The target was phosphinothricin N-acetyltransferase, with the sequence: MIRNVTAADADAIASIYNHYIVNSTCTFEEETVSAQQMAERIETLINSKMPWLVFEHQGQVIGYCYAKQWNARSAYRFTAESSVYLSPECPIKGVGSRLYEQLFSRLRDDGIKNVMSVITLPNDQSTRFHHKMGMEQVGHFKQIGFKFDRWLDVGYWQKIL

The starting design, a helical minibinder of 91 residues, was: SAGYDRIYQMIENSGKLSPAEKKAAATMIESVKAANISAEDALVMYKFLEAGDAERAAAYMAGRLGAGSMVYKRFRYQLRRYVDKIRRLRQ

Predicted starting complex, target first:
């Protein structure tokens, strides 16, 4: 079910992420990521001792989440940024909630006091999801991103652990 | 897929692209794959890109995807990024 990421997951994770790069504004990355590049990102995060979790169903990765330090300045060391992505063909409900529940539990155990999520607006589904996870919207940055020849707003969501 | 694996091999073996251009082409092909475009259409499109003919690549895909479709609009966005990158690499 939910487990720690391994390097062998890089191709599946890249495939999920590239769907969102090409077909959505959920990420502001515009260039697809190779399996090798994703493996390097996974290794970097593991080496920083931050959690990266995958949801495996019937032998396939159908979603993932991870956390990274919110900002490199040391005063932010107790604040993490969380991200979650689900396969566009995800066959079951509640995967995102289950991933974040376990991610937040691990972050709390590791001494993290504050979790931030950054979402592109509008996105009613993601907004409802983050509210359901006990997060509050604490910021709205207008026209801060530019993708698909459109200016895009970003919402900032916070959970104090 | 086997079809996309063949295209990646063609990129790697290209005599017309520099190493940096091969990386840009592979990134472009990955974006086409992520858009669920068939490997057959991607192959034809890539052959036009390898020949430096982005206009024919776009015209081919307009016919296959529908010039007004969202899939084609997303393809054009990625194509523009590819063309801009190739132009910068050749300056």

The site took in a helical patch of the target around N18, V22 and N23, an acidic loop running from E30 to S34, and a neighboring stretch carrying K147, F148 and D149. Binder helix 2 lay across the helical patch and the loop, while helix 5 faced the loop's glutamates and the region around F148. Both chains began with a glutamate at position 30, so the two need keeping apart. All structures and changes in binding described here were computed from modelled interfaces, not measured.

The first step, R74->H/Y77->R, was predicted to destabilize the complex severely relative to the starting design, which served as the initial reference. Binder R74 had rested against target F148, while binder Y77 had packed against target E30, K147 and F148 and hydrogen-bonded to E30 and the F148 backbone. The variant could not be placed reliably. Losing such a well-connected tyrosine was a plausible cause, but the two mutations could not be separated.

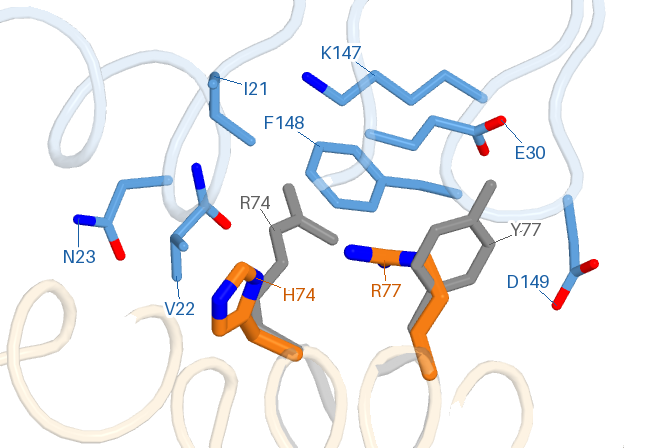
R74->H/Y77->R is laid onto the reference pose near target E30, K147 and F148, with old side chains in gray, new ones in orange and target residues in blue. Each close-up shows one of several predicted models, with close polar atoms joined by dashes; the description keeps to bonds found in a majority of the models.

A35->E also gave a much poorer predicted binder. The alanine, on helix 2, had only grazed target V22 and N23, and no dependable pose emerged for the glutamate. A carboxylate probably fitted badly beside the valine, where it would have had to shed water with no positive partner to compensate.

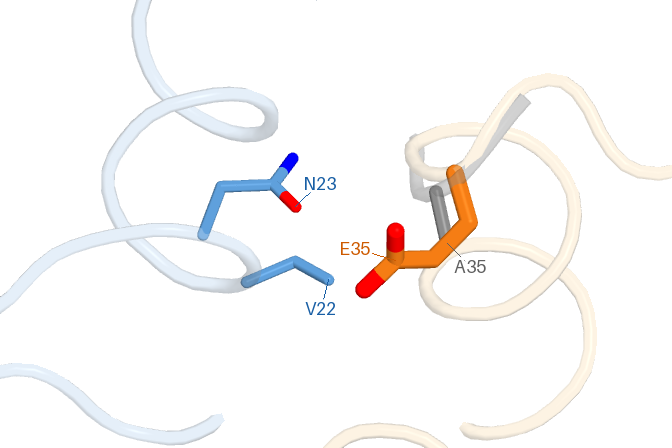
A35->E is shown beside target V22 and N23.

With K23->T, predicted affinity was essentially unchanged. Neither lysine nor threonine at this helix 2 position made a lasting contact with the target, so there was little to gain or lose at the interface. The reference kept its lysine.

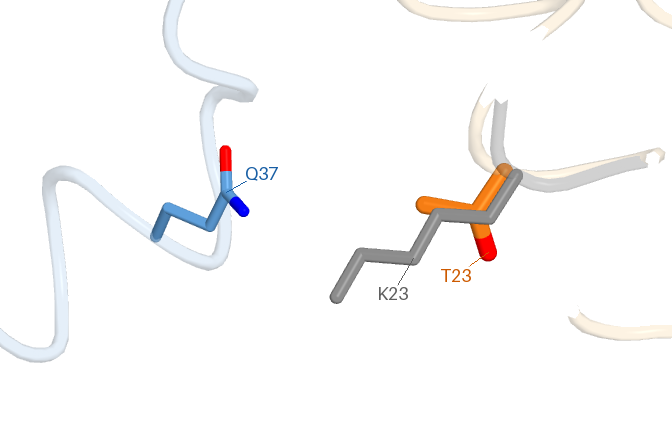
K23->T is shown with target Q37.

The pair S31->Q/R74->F was predicted to weaken binding. Binder S31 had lightly brushed target V22 and T32, and binder R74 had leaned on target F148. Phenylalanine might seem a natural partner for that ring, particularly as the arginine sat near the like charge of target R150. The variant's placement was uncertain, however, and either mutation could have been responsible.

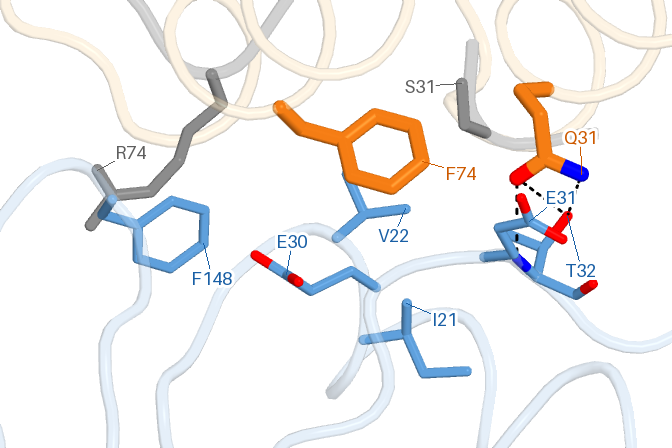
S31->Q/R74->F is shown among target V22, T32 and F148.

T27->Q left the predicted stability of the complex about where it was. On helix 2, the threonine had packed against target E31 and made a backbone hydrogen bond to target T32. Glutamine gave up the packing but kept the bond, which suggested that the threonine side chain itself contributed little. The mutation was not carried forward.

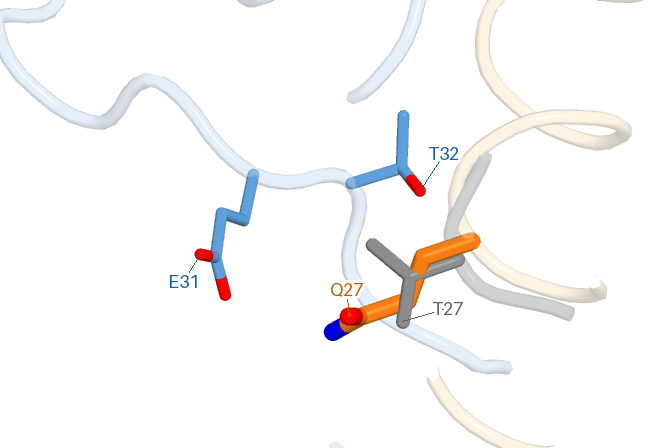
T27->Q is shown next to target E31 and T32.

Predicted affinity was far lower after K85->H. The lysine, on helix 5, had formed a salt bridge with target E31. Histidine is shorter and mostly uncharged at neutral pH, so it probably could not replace that pairing, although the modelled complex was too uncertain to show what it did instead.

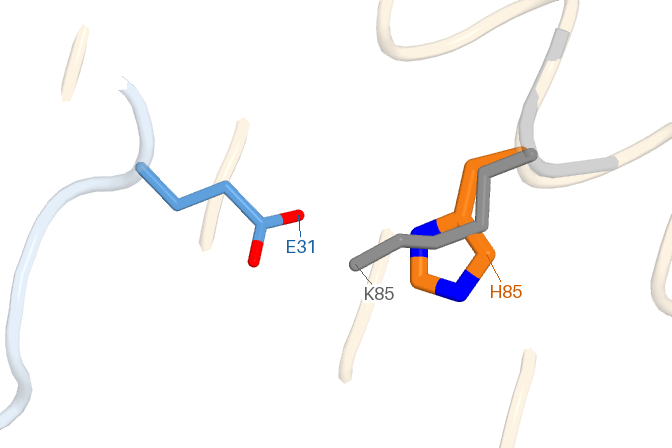
K85->H is shown with target E31.

The next step, Y77->E/R80->Q, was predicted to weaken binding greatly. It removed both the binder ring that lay against target E30, K147 and F148 and the arginine that paired with target D149. No reliable pose was obtained. Adding a negative charge and removing a positive one opposite an acidic surface was likely unfavorable, though each mutation's share remained unknown.

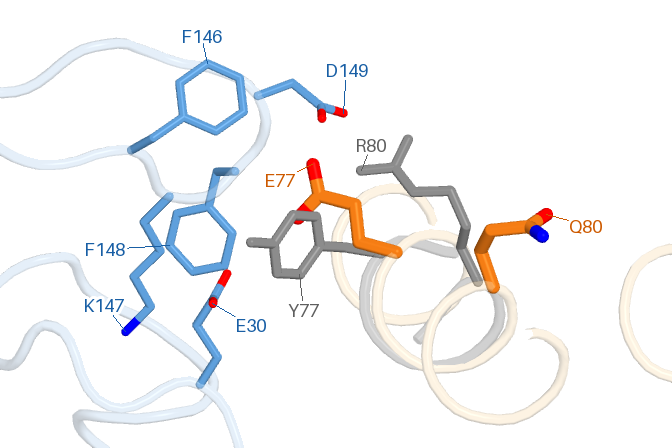
Y77->E/R80->Q is overlaid on the reference pose near target E30, K147, F148 and D149.

On the binder, E30->R was predicted to stabilize the complex substantially. The glutamate had hydrogen-bonded to target N18 and touched target T32. Arginine instead lay along target T32, V33 and S34, hydrogen-bonding to the T32 side chain and to the backbone of T32 and V33. Next door, binder S31 gained its own hydrogen bond to T32. No new salt bridge appeared, so the benefit seemed to come from a long side chain with several hydrogen-bond donors following the exposed loop, perhaps helped by the removal of a negative charge near an acidic region. This variant became the reference.

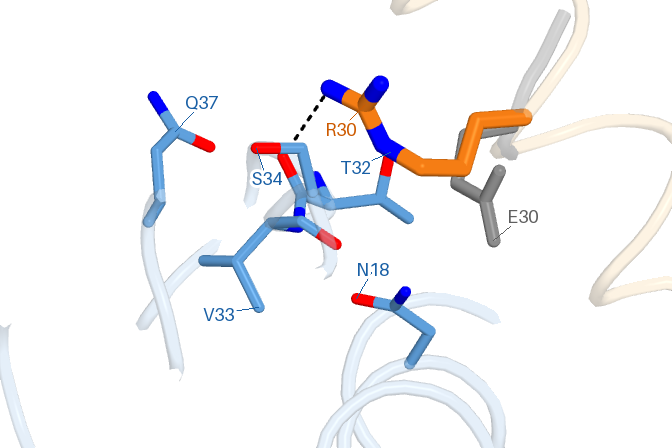
Binder E30->R is shown with target N18, T32, V33 and S34.

Against that new reference, A34->N/R81->Y was a far poorer predicted binder. Binder A34 had nestled against target N18 and V22, with a backbone hydrogen bond to N23, and binder R81 had formed a salt bridge with target E30. The variant had no trustworthy placement. Crowding at the alanine's position and loss of the charge pair were both reasonable explanations.

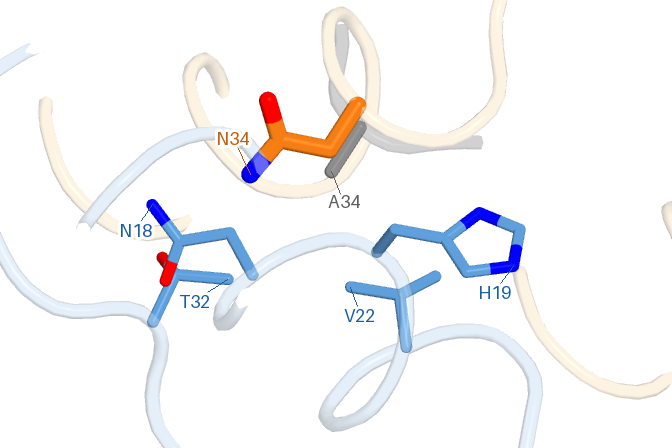
A34->N is laid onto the reference pose beside target N18, H19 and V22.

Q78->L/R80->V, both on helix 5, was predicted to destabilize the complex markedly. Binder Q78 had hydrogen-bonded to the backbone of target E30, whereas leucine merely skimmed target V22. Valine at binder position 80 lost the salt bridge to target D149 and found no stable contact in its place. Both mutations thus traded a polar interaction for little or no packing, and either or both could have accounted for the result.

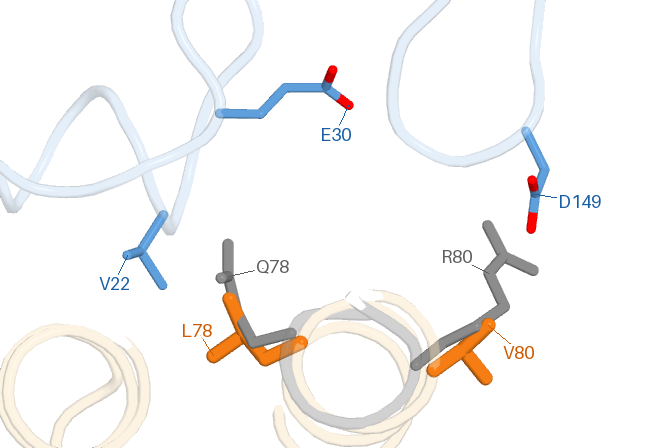
Q78->L/R80->V is shown with target V22, E30 and D149.

Predicted affinity was higher with M45->V/Q91->R. Binder position 45 lay in helix 3 and position 91 at the C terminus, and neither engaged the target consistently before or after the change. The contacts therefore did not explain the gain or indicate which mutation mattered. Both were carried into the reference alongside R30.

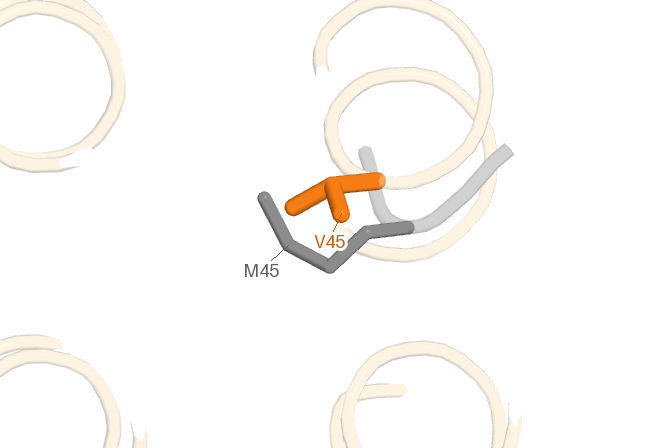
M45->V is shown with no target residue close enough to be drawn.

A34->S was predicted to weaken binding sharply. Serine added only a hydroxyl to the methyl group that had sat against target N18 and V22, yet the binder could no longer be positioned with confidence. This time the change at position 34 stood alone, and it suggested a snug spot suited to a small nonpolar side chain. That reading also fitted the earlier pair containing asparagine.

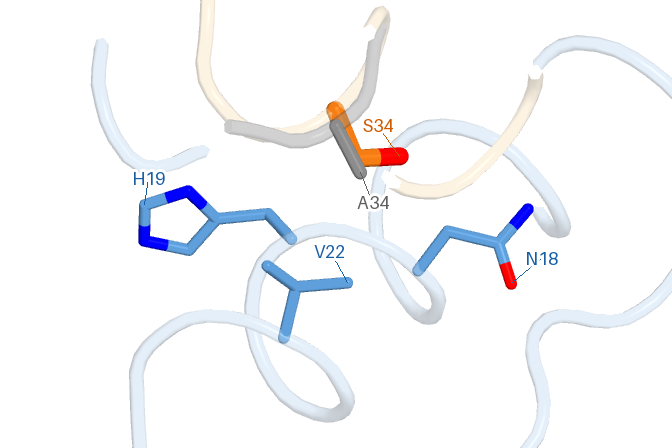
A34->S is overlaid on the reference pose near target N18, H19 and V22.

The single mutation R74->L produced a much poorer predicted binder. Arginine had packed against target F148, and the leucine variant yielded no convincing pose. Hydrophobic character alone was apparently insufficient here. Arginine's reach, or the attraction between its charged group and an aromatic ring, may have mattered.

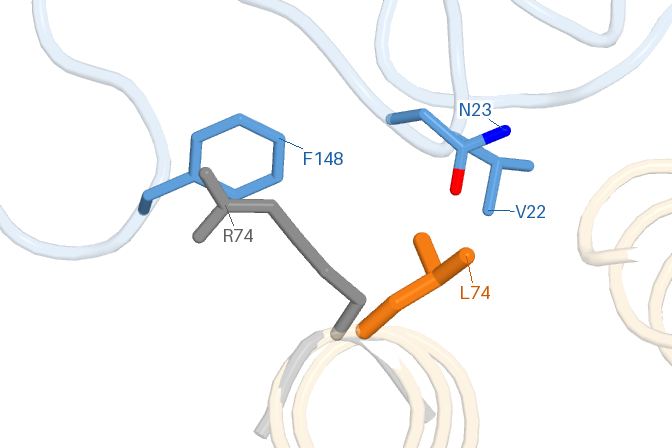
R74->L is laid onto the reference pose with target V22, N23 and F148.

A35->L was predicted to strengthen binding. Where alanine had scarcely reached target V22, leucine packed against it, and binder Q78 now did so too. The backbone hydrogen bond from binder A34 to target N23 was lost, but better coverage of the valine appeared to outweigh it. Since this position had room for leucine, the earlier trouble with glutamate was more likely a matter of charge than of size. L35 joined the reference.

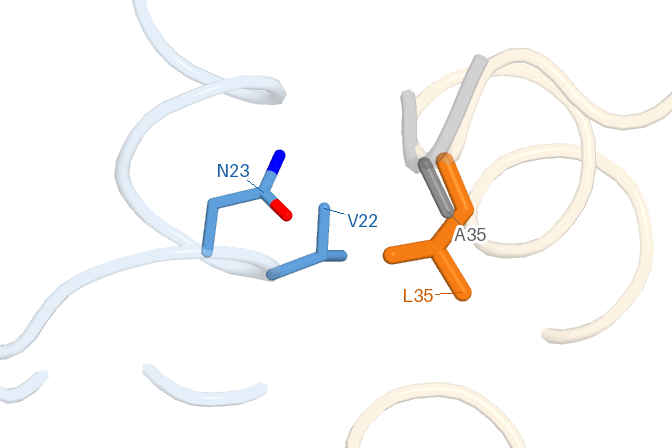
A35->L is shown beside target V22 and N23.

With R81->L, predicted affinity was much lower. Leucine still lay against target E30 but could not form the arginine's salt bridge. Elsewhere, binder R30 lost its hydrogen bond to the target T32 backbone, while binder A34 regained its bond to target N23. Because packing at position 81 survived, the missing charge was the likeliest cause, with the changes on helix 2 possibly contributing.

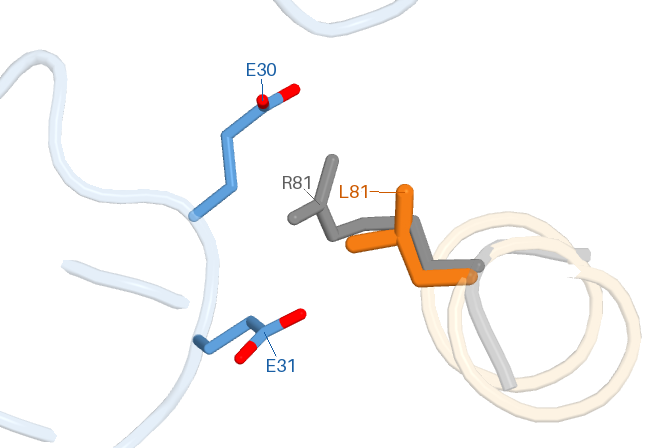
R81->L is shown with target E30 and E31.

S31->Y was predicted to destabilize the complex strongly. The serine's hydrogen bond to target T32 gave way to ring packing against V22 and T32, and the surrounding contacts rearranged. Binder R30 lost its bond to the T32 backbone, and binder Q78 lost both its contact with V22 and its bond to the target E30 backbone. New contacts from binder Y77 to target D149 and from Q78 to target E31 evidently did not compensate. The position seemed too tight for a large residue, a view consistent with the earlier pair containing glutamine.

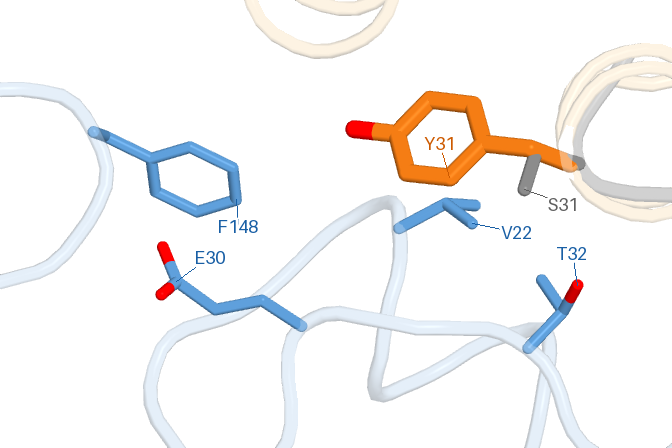
S31->Y is shown among target V22, E30, T32 and F148.

The combination R30->Q/R74->F gave a far poorer predicted binder. Glutamine hydrogen-bonded to target T32 and still touched S34, but it lacked the arginine's bond to the loop backbone and its packing on T32 and V33. Phenylalanine lay against target N23 and F148, and binder A34 recovered its backbone bond to N23. Thinner coverage of the loop offered one explanation, though the loss of R74 could also have been costly.

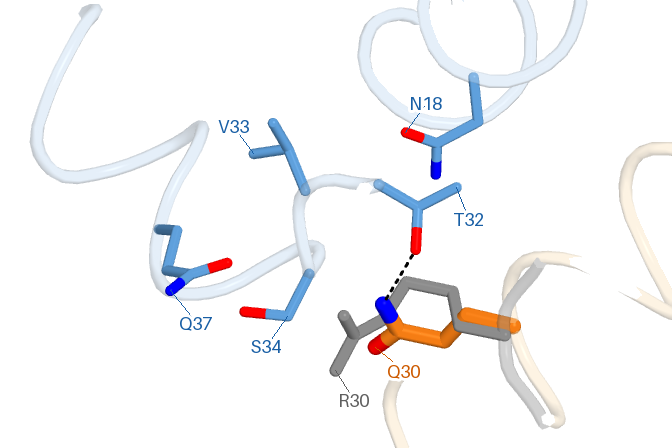
R30->Q is shown with target T32, V33 and S34.

R74->P was predicted to weaken binding by a wide margin. Proline lost the contact with target F148 and made only a glancing approach to target V22. Lacking a backbone amide hydrogen, it may also have disturbed helix 5, but the leucine result suggested that losing the arginine was damaging in itself.

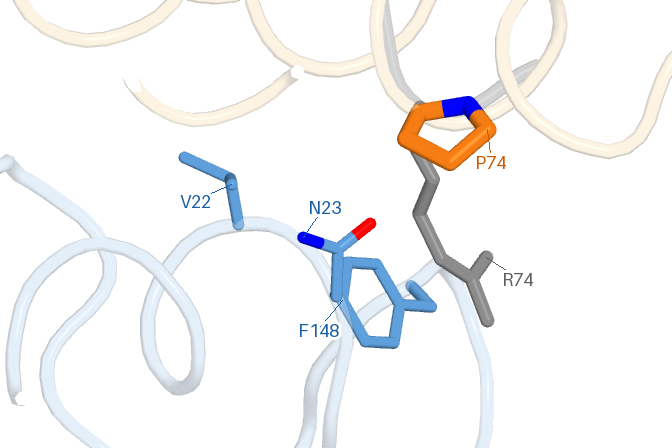
R74->P is shown near target V22, N23 and F148.

The best design in the series carried E30->R/A35->L/M45->V/Q91->R. It was a far better predicted binder than the starting design, and its interface was modelled with confidence. Its sequence was: SAGYDRIYQMIENSGKLSPAEKKAAATMIRSVKALNISAEDALVVYKFLEAGDAERAAAYMAGRLGAGSMVYKRFRYQLRRYVDKIRRLRR

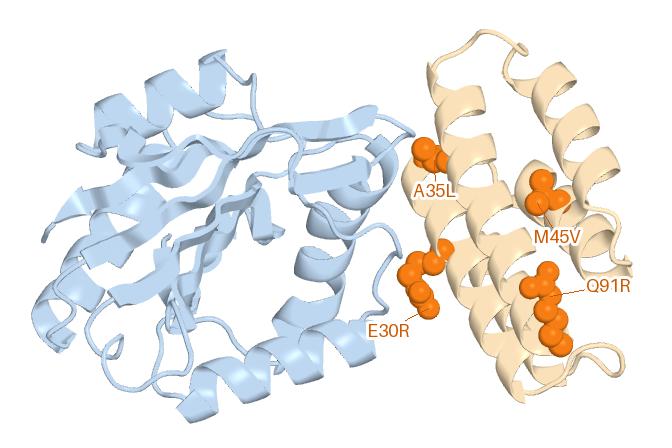
The whole final complex is shown with the target in pale blue, the binder in pale orange and the side chains that differ from the start as orange spheres.

On binder helix 2, the predictions favored a long hydrogen-bond donor, arginine, at position 30 to follow the target's T32 to S34 loop, and a nonpolar leucine at 35 to cover target V22. Between them they favored small residues, with serine at 31 bonding to target T32 and alanine at 34 fitting against target N18 and V22. Binder positions 23 and 27 tolerated the substitutions tried, and V45 with R91 helped as a pair for reasons the interface did not reveal.

On helix 5, they favored keeping R80, R81 and K85 opposite target D149, E30 and E31, respectively, along with R74 and Y77 against target F148 and Q78 bonded to the target E30 backbone. The case was clearest for R74, R81 and K85, since Y77, Q78 and R80 were changed only in pairs. The changes to avoid were bulk at binder position 31, a polar side chain at 34, an acid at 35, and the exchange of helix 5's positive charges for neutral side chains, even where those still packed against the target.